The target is a fibronectin-binding domain-containing protein from Archaea; the chain shown may be one domain of it. The binder is a nanobody, a single antibody domain that reads its target mainly through three loops, CDR1, CDR2 and CDR3. Both chains are numbered sequentially from their first residue.

Target sequence: MTLEEVGSMAEELRRLPGPYEILELRDGETAILRIVSWERGSIVIHPRYPGAPPEKEIPVLRVHVPETVKPYPPRYWDITAKTLQAQLLPLLTEPGYENYEYVITAHGVAPRKRFTLERRPL

Starting nanobody: QVQLQESGGGLVEAGGSLRLSCLGSGLTLSSYNMGWFRQAPGKEREFVASILRRDGSTNYADSVKGRFTISRDNAKNTVYLQMSSLKPEDTAVYYCAGERSPSSAVWGQGTQVTVSS

The two are predicted to dock like this:
């Protein structure tokens, strides 16, 4: 899935309920996720750059994780980075996606932040 | 060095109250989702309460809803657990924990709470 496809789908997604738990990784940080279910939707953010609108609705990939990954509710992470959504969505749409660990490493800082994504069998 | 230090535990009679404190050193607690967990002897650690950094929303285990309140004082870099209407089954070591991301969890050493009948 391309960045353009992820972006264009946002207008057709419903707003996700509950508190947002945005996955934020610093340069060089790695997250290892087990994903038990996932959903696409949108969330409202409040961008802080000069001239920004007071609210902006963006596409999100909400990934639900087991207690061993996130021991407190809400037990999900909201992925807002479009490049990471584009890498992860094709994998999550495959049958058996829940049988892998997803290893995500952030590189650099916004706006040029990039992610490497590996998966390995459980 | 990043540390969480719990305090305020002790012995209390059933029906009583305690306030636990979690002081952060080397980290700014308002940048973390903060939580309280507990572990009784021979049992698995269980979630008690959390407070989210982004909007301050709180969550509680069903067993403590209405009796325990989590709060945060950013000026003191401290998270609290106000426990009231305590029961013997609340007896446990209570741990403070913080998480900024899946890769950044921090745990305290724990404080003992003992509720006598």

The site on the target combines two loop stretches, Pro19 to Arg26 and Val69 to Pro74, with strand residues Glu29, Thr30, Ala31, Leu33 and Trp77. It offers greasy and aromatic surface (Tyr20, Ile22, Tyr72, Trp77, several prolines) beside charged groups (Glu21, Glu24, Glu29, Arg26).

Every structure and binding outcome here is computed, not measured. Each variant is compared with the current lead, which at first is the starting nanobody.

## Variant 1: position 50

Q: Is aspartate in place of Ser50, in CDR2, predicted to compromise recognition of the target?

A: Yes, predicted recognition is badly compromised, and the starting nanobody remains the current lead. Ser50 rests against the target's Tyr72. The model cannot place Asp50 with confidence, so its new contacts are unknown. A likely reason is that a larger, charged side chain sits poorly against that aromatic ring.

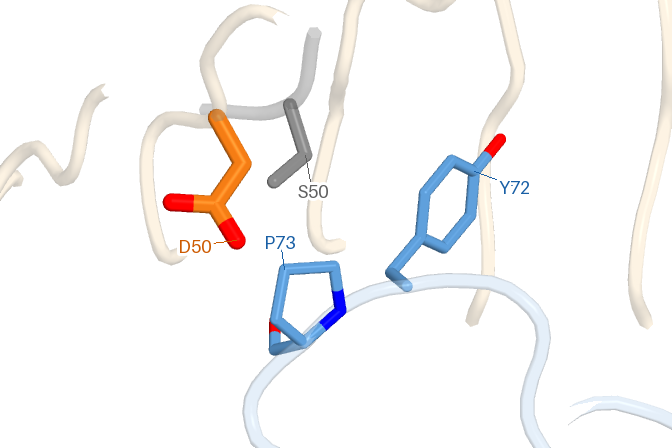
Aspartate in place of Ser50, with the old side chain gray, the new one orange and the target's Tyr72 and Pro73 blue. Only one of the repeated predictions is pictured each time, with dashes for its possible hydrogen bonds; the text goes by what most predictions agree on, which may be fewer bonds.

## Variant 2: positions 50 and 103

Q: Do asparagine in place of Ser50 and leucine in place of Ser103, in CDR3, leave the predicted affinity of the binder intact?

A: No, predicted affinity drops sharply, and the current lead is unchanged. Ser50 touches the target's Tyr72, while Ser103 makes only slight contact with Leu25, Glu29 and Thr30. Neither replacement is placed with confidence. Leucine brings grease to a partly polar spot, which may hurt, but the pair cannot be separated.

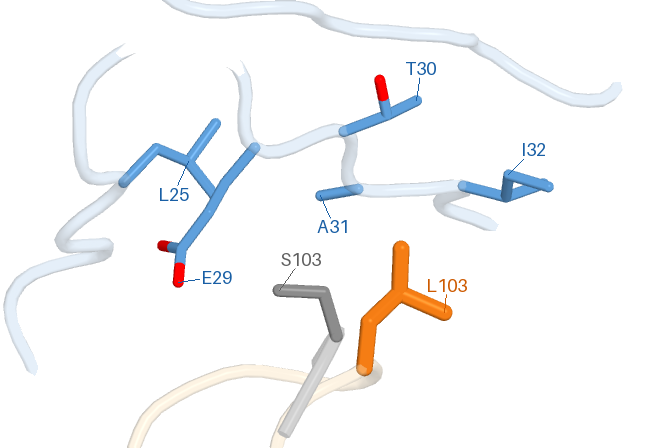
Leucine in place of Ser103, near the target's Leu25, Glu29, Thr30, Ala31 and Ile32.

## Variant 3: position 101

Q: Does arginine in place of Ser101, in CDR3, do anything to predicted binding at all?

A: Yes, it is predicted to weaken it greatly, so the current lead stays. Ser101 lightly touches the target's Glu24, Leu25, Glu29 and Trp77. Arginine could in principle pair with either glutamate, yet the model finds no reliable position for it. Its bulk, where a small serine fits, may be the problem.

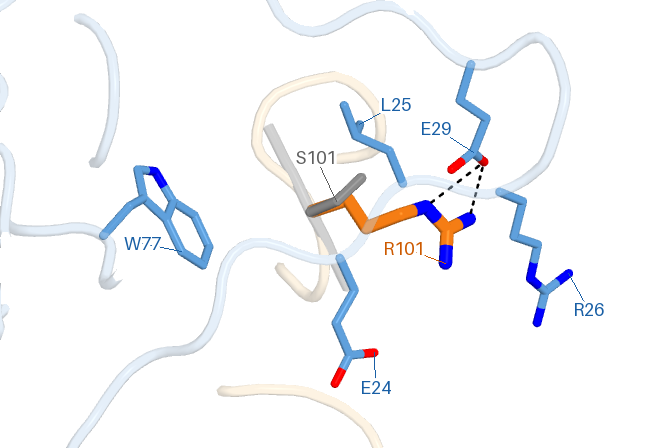
Arginine in place of Ser101, near the target's Glu24, Leu25, Arg26, Glu29 and Trp77.

## Variant 4: positions 57 and 102

Q: State whether glycine in place of Ser57, in CDR2, together with leucine in place of Pro102, in CDR3, is predicted to be favourable or unfavourable for binding.

A: Unfavourable, by a wide predicted margin; the current lead holds. Ser57 only grazes the target's Pro19, but Pro102 nestles among Leu23, Ala31, Leu33 and Trp77. Leucine is greasy too, so lost hydrophobicity is an unlikely cause. Proline's rigidity may matter, though neither new residue is confidently placed and the two effects are not separated.

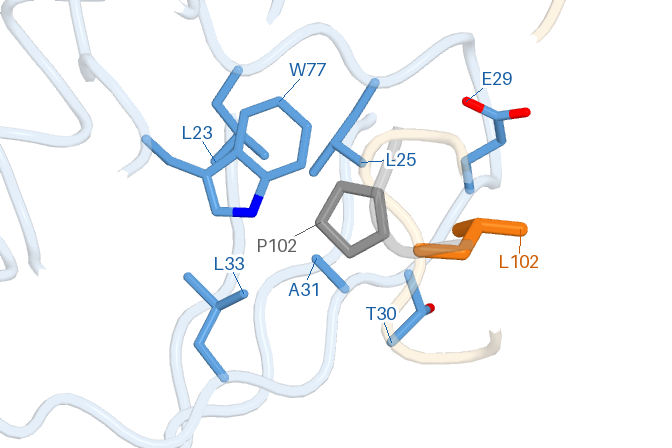
Leucine in place of Pro102, near the target's Leu23, Leu25, Glu29, Thr30, Ala31, Leu33 and Trp77.

## Variant 5: position 103

Q: Is tyrosine in place of Ser103 predicted to compromise recognition of the target?

A: Yes, severely, and the current lead is kept. The serine has only marginal contact with the target's Leu25, Glu29 and Thr30. Tyrosine keeps a hydroxyl but adds a large ring, and its position cannot be modelled reliably. Size is the plausible objection, since this substitution stands alone.

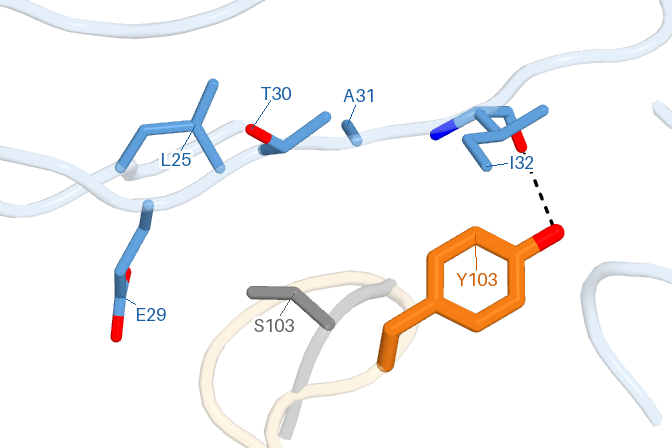
Tyrosine in place of Ser103, near the target's Leu25, Glu29, Thr30, Ala31 and Ile32.

## Variant 6: positions 99 and 103

Q: Do valine in place of Glu99 and glycine in place of Ser103, both in CDR3, leave the predicted affinity intact?

A: No, predicted affinity falls steeply, and the current lead does not change. Glu99 hydrogen-bonds to the target's Tyr72 and lies against Tyr72 and Trp77; Ser103 contributes little contact. The new arrangement is uncertain. Valine's side chain cannot form that hydrogen bond, a likely cost, but glycine may share the blame.

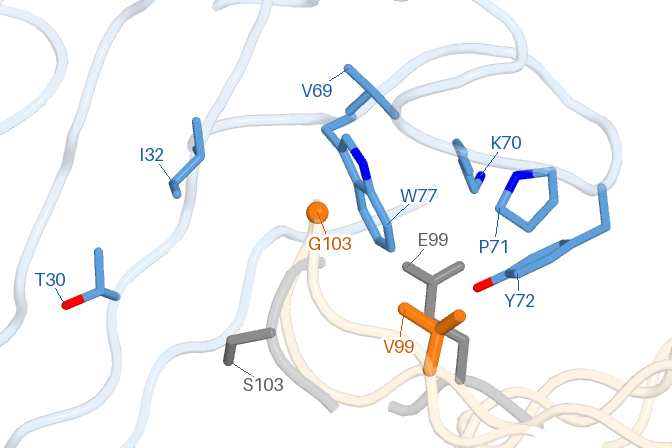
Valine in place of Glu99 and glycine in place of Ser103, near the target's Thr30, Ile32, Val69, Lys70, Pro71, Tyr72 and Trp77.

## Variant 7: positions 54 and 55

Q: Do phenylalanine in place of Arg54 and serine in place of Asp55, both in CDR2, do anything to predicted binding at all?

A: Yes, they are predicted to strengthen it, and this variant becomes the current lead. Arg54 contacts the target's Ile22 and forms a salt bridge with Glu24. Phe54 gives up that bridge and packs against Tyr20 and Ile22 instead, while Leu52 gains contact with Tyr72. Position 55 merely brushes Pro19 before and after. An aromatic ring plausibly suits the greasy pair, and the binder's Arg53 still has its own salt bridge with Glu24. The separate shares of the two substitutions remain unknown.

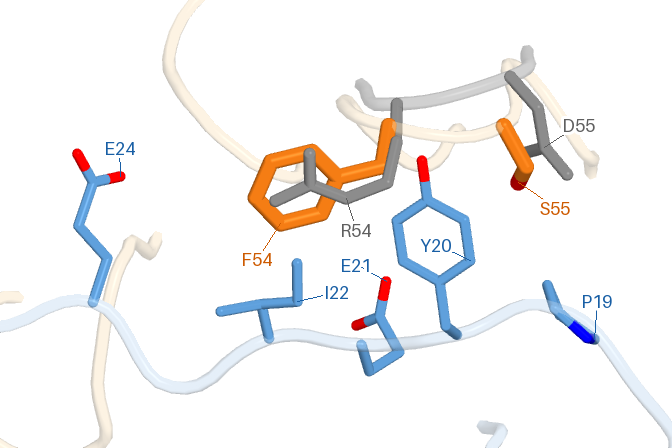
Phenylalanine in place of Arg54 and serine in place of Asp55, near the target's Pro19, Tyr20, Glu21, Ile22 and Glu24.

## Variant 8: positions 33 and 99

Q: State whether histidine in place of Asn33, in CDR1, together with leucine in place of Glu99, is predicted to be favourable or unfavourable for binding.

A: Unfavourable, and strongly so in the prediction; the current lead survives. In it, Asn33 hydrogen-bonds to the target's Glu21 and Tyr72, and Glu99 also hydrogen-bonds to Tyr72. Neither new side chain has a dependable position. Leucine cannot replace Glu99's hydrogen bond, which may contribute, but histidine's part is unresolved.

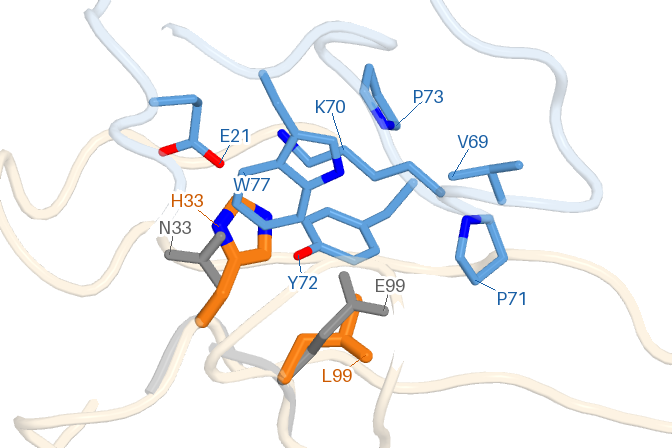
Histidine in place of Asn33 and leucine in place of Glu99, laid onto the earlier design's pose, near the target's Glu21, Val69, Lys70, Pro71, Tyr72, Pro73 and Trp77.

## Variant 9: position 52

Q: Is lysine in place of Leu52, in CDR2, predicted to compromise recognition of the target?

A: Yes, heavily, so the current lead is retained. Leu52 packs against the target's Pro19, Glu21, Tyr72 and Pro74. Lysine might be drawn to Glu21, but the model gives it no trustworthy placement. Putting a charge among two prolines and a tyrosine probably costs more than it returns.

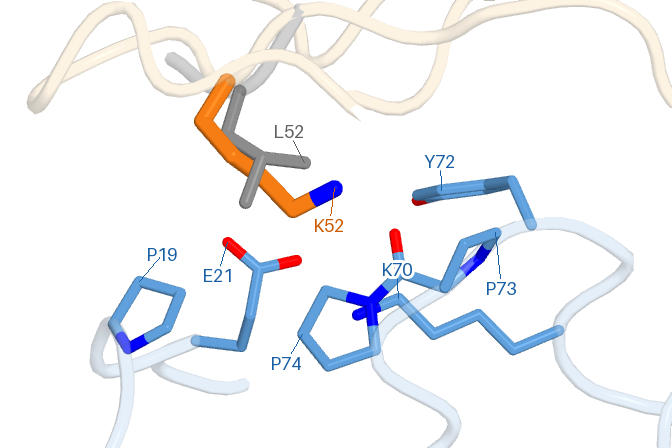
Lysine in place of Leu52, laid onto the earlier design's pose, near the target's Pro19, Glu21, Lys70, Tyr72, Pro73 and Pro74.

## Variant 10: position 54

Q: Does asparagine in place of Phe54 leave the predicted affinity of the binder intact?

A: No, predicted affinity drops by a large amount, and Phe54 stays in the current lead. Asn54 still meets the target's Tyr20 but loses Ile22. Around Tyr72, Leu52 loses its contact, Glu99 loses its hydrogen bond, and Asn33 bonds through its backbone rather than its side chain. A small polar group probably fills this greasy spot poorly.

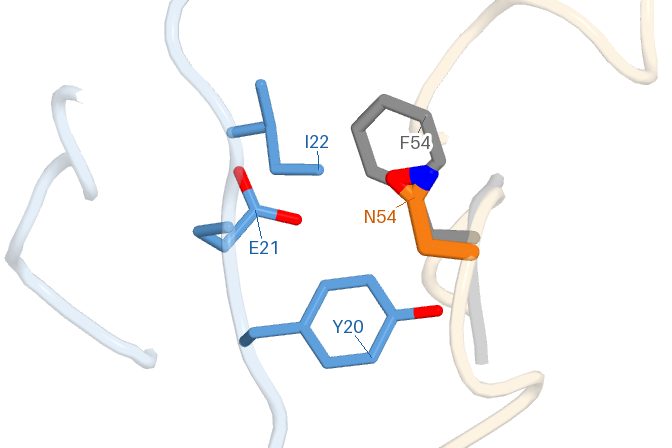
Asparagine in place of Phe54, near the target's Tyr20, Glu21 and Ile22.

## Variant 11: positions 59 and 103

Q: Do leucine in place of Asn59, in CDR2, and lysine in place of Ser103 do anything to predicted binding at all?

A: Yes, they are predicted to weaken it markedly, leaving the current lead as it was. There, Asn59 packs on the target's Pro73 and Ser103 hydrogen-bonds to the backbone of Thr30. Confidence in both new positions is lacking. Lysine's length may not fit where serine sits, but the data cannot say which substitution does the harm.

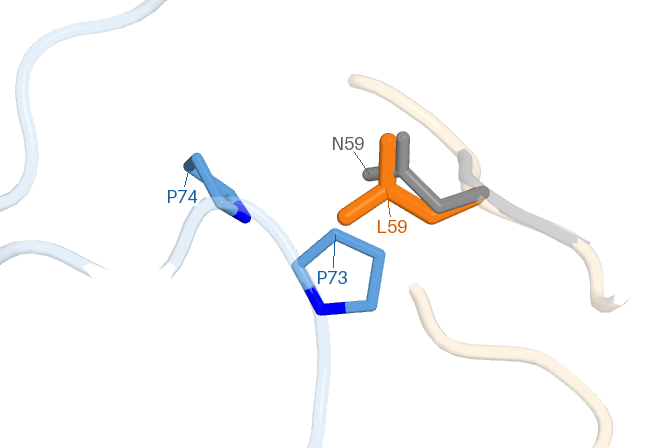
Leucine in place of Asn59, laid onto the earlier design's pose, near the target's Pro73 and Pro74.

## Variant 12: position 103

Q: State whether threonine in place of Ser103 is predicted to be favourable or unfavourable for binding.

A: Unfavourable, again by a large predicted margin, and the current lead keeps its serine. Threonine retains the hydroxyl and even the hydrogen bond to the backbone of the target's Thr30. The listed contacts therefore do not explain the drop. The one extra methyl group hints at a tight fit, no more.

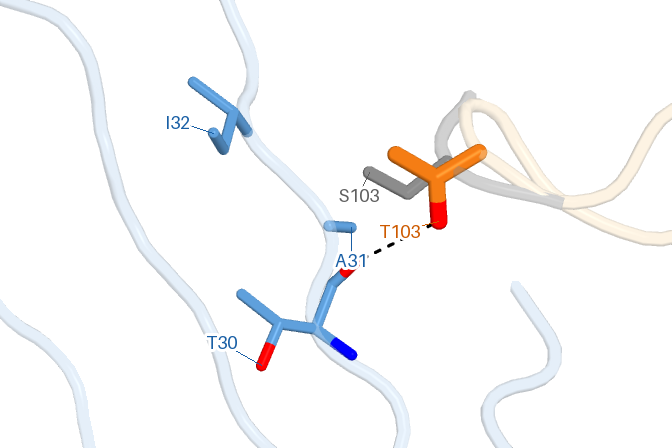
Threonine in place of Ser103, near the target's Thr30, Ala31 and Ile32.

## Variant 13: positions 57 and 59

Q: Are aspartate in place of Ser57 and phenylalanine in place of Asn59 predicted to compromise recognition of the target?

A: Yes, recognition is predicted to be worse, though not drastically, and the current lead stands. Locally, contact grows: Asp57 packs on the target's Pro19, and Phe59 reaches Pro19, Pro73 and Pro74. Meanwhile Leu52 loses Tyr72. Perhaps the bulkier edge disturbs the centre; the two substitutions cannot be told apart.

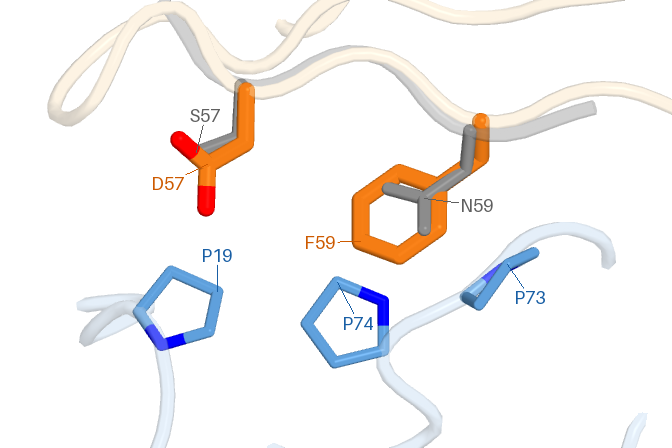
Phenylalanine in place of Asn59 and aspartate in place of Ser57, near the target's Pro19, Pro73 and Pro74.

## Variant 14: position 100

Q: Does lysine in place of Arg100, in CDR3, leave the predicted affinity intact?

A: No, predicted affinity plunges, and the arginine remains in the current lead. Arg100 forms a salt bridge with the target's Glu29 and packs on Arg26 despite their like charges. Lysine is also positive, yet it has no confident placement. Charge alone seems insufficient; arginine's broader, flatter charged group may be what fits.

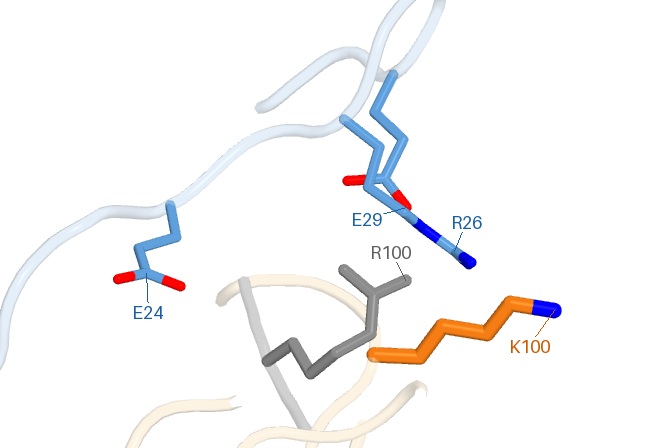
Lysine in place of Arg100, near the target's Glu24, Arg26 and Glu29.

## Variant 15: positions 33 and 54

Q: Do serine in place of Asn33 and arginine in place of Phe54 do anything to predicted binding at all?

A: Yes, they are predicted to weaken it, by a moderate step, so the current lead persists. Arg54 looks well occupied: it touches the target's Tyr20 and Ile22, forms a salt bridge with Glu24, and bonds to Tyr20 through its backbone. Ser33 keeps the hydrogen bond to Glu21 but loses Tyr72, as does Leu52. Serine's shorter reach may explain part of this, but the pair is not separated.

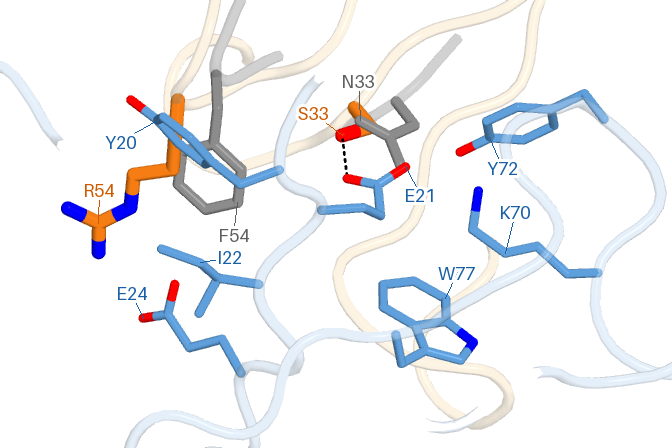
Serine in place of Asn33 and arginine in place of Phe54, near the target's Tyr20, Glu21, Ile22, Glu24, Lys70, Tyr72 and Trp77.

## Variant 16: positions 33 and 52

Q: State whether glycine in place of Asn33 together with phenylalanine in place of Leu52 is predicted to be favourable or unfavourable for binding.

A: Unfavourable, with a large predicted loss; the current lead is untouched. Glycine has no side chain with which to replace Asn33's hydrogen bonds to the target's Glu21 and Tyr72, a probable cost. Phenylalanine stays greasy but is bulkier than the leucine set among Pro19, Glu21, Tyr72 and Pro74. With neither confidently placed, their shares are unclear.

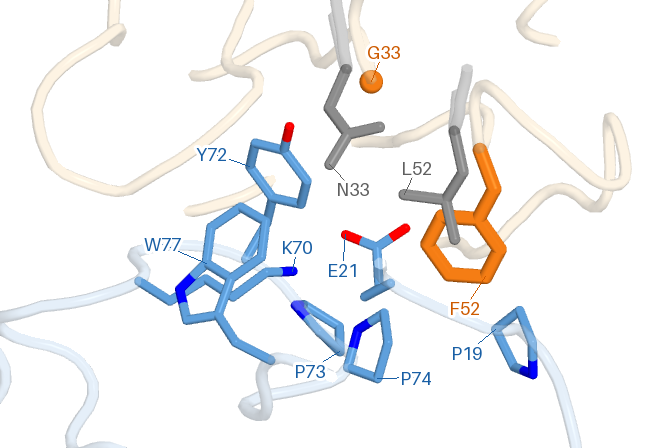
Phenylalanine in place of Leu52 and glycine in place of Asn33, near the target's Pro19, Glu21, Lys70, Tyr72, Pro73, Pro74 and Trp77.

## Variant 17: positions 57 and 59

Q: Are phenylalanine in place of Ser57 and isoleucine in place of Asn59 predicted to compromise recognition of the target?

A: Yes, profoundly, and the current lead goes forward unaltered. Phe57 packs on the target's Pro19 and Ile59 on Pro73, so the edge itself keeps its contacts. Elsewhere, Leu52 loses Tyr72, Arg53 loses its salt bridge with Glu24, and Phe54 loses Tyr20. Added bulk may shift the loop, though which residue is responsible is unknown.

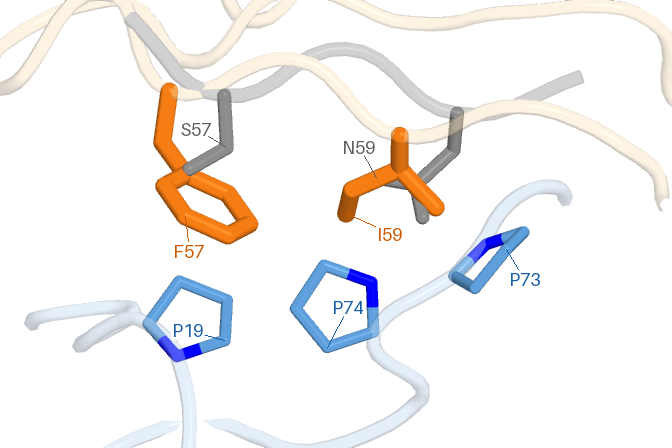
Isoleucine in place of Asn59 and phenylalanine in place of Ser57, near the target's Pro19, Pro73 and Pro74.

## Variant 18: position 99

Q: Does glutamine in place of Glu99 leave the predicted affinity of the binder intact?

A: No, predicted affinity actually increases, and this variant becomes the current lead. Glu99 hydrogen-bonds to the target's Tyr72 and packs on it. Gln99 does both, and adds a hydrogen bond to the backbone of Val69 and contact with Trp77. Ser101 and Ser103 each gain a hydrogen bond to Glu29, and Phe54 gains contact with Glu21. Glutamine is nearly the same size but neutral, which plausibly suits this spot better.

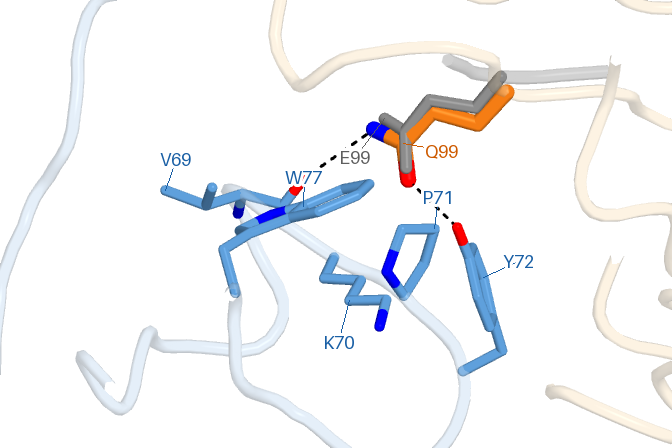
Glutamine in place of Glu99, near the target's Val69, Lys70, Pro71, Tyr72 and Trp77.

## What this target wants from a binder

The last variant is the best design overall. It carries three substitutions, Phe54, Ser55 and Gln99, and is predicted to bind far better than the starting nanobody.

Final nanobody: QVQLQESGGGLVEAGGSLRLSCLGSGLTLSSYNMGWFRQAPGKEREFVASILRFSGSTNYADSVKGRFTISRDNAKNTVYLQMSSLKPEDTAVYYCAGQRSPSSAVWGQGTQVTVSS

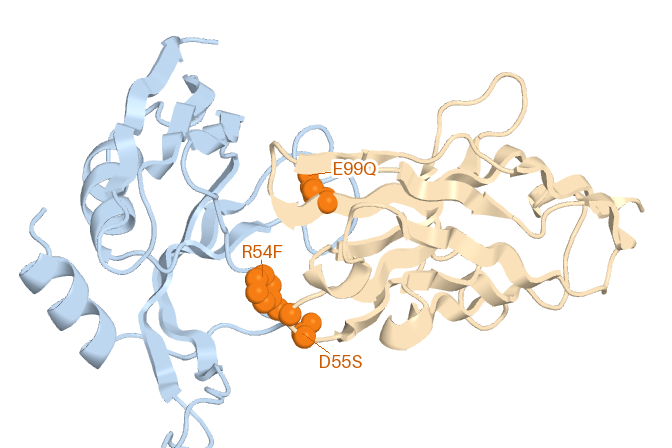
The whole final complex, with the target pale blue, the binder pale orange and the side chains that differ from the start shown as orange spheres.

The predictions favor a greasy CDR2 centre. Leu52 lies among the target's Pro19, Glu21, Tyr72 and Pro74, and lysine there is predicted to be very costly. Phe54 covers Tyr20 and Ile22; asparagine is a poor substitute, and arginine also falls short, though only tested alongside a change at position 33. Arg53 supplies the salt bridge to Glu24.

Around the target's Tyr72, they favor compact polar side chains. Gln99 is the best found at its position, while valine and leucine fare badly in paired tests. Asn33 bonds to both Glu21 and Tyr72, and every replacement tried came with a loss, always beside another substitution. Ser50 should stay small; aspartate alone is strongly disfavored.

In CDR3, Arg100 pairs with Glu29, and lysine does not stand in for it. Pro102 fills the pocket of Leu23, Ala31, Leu33 and Trp77, though its one replacement came with a second change. Ser101 and Ser103 are best left as serine: arginine at 101, and tyrosine or even threonine at 103, are each predicted to be very harmful alone.

What to avoid, then, is charge in the greasy centre, bulk at the small serines, and extra contact at the CDR2 edge for its own sake. Both paired changes at 57 and 59 kept or enlarged contact with the target's prolines there, yet were predicted to weaken binding as contacts elsewhere were lost.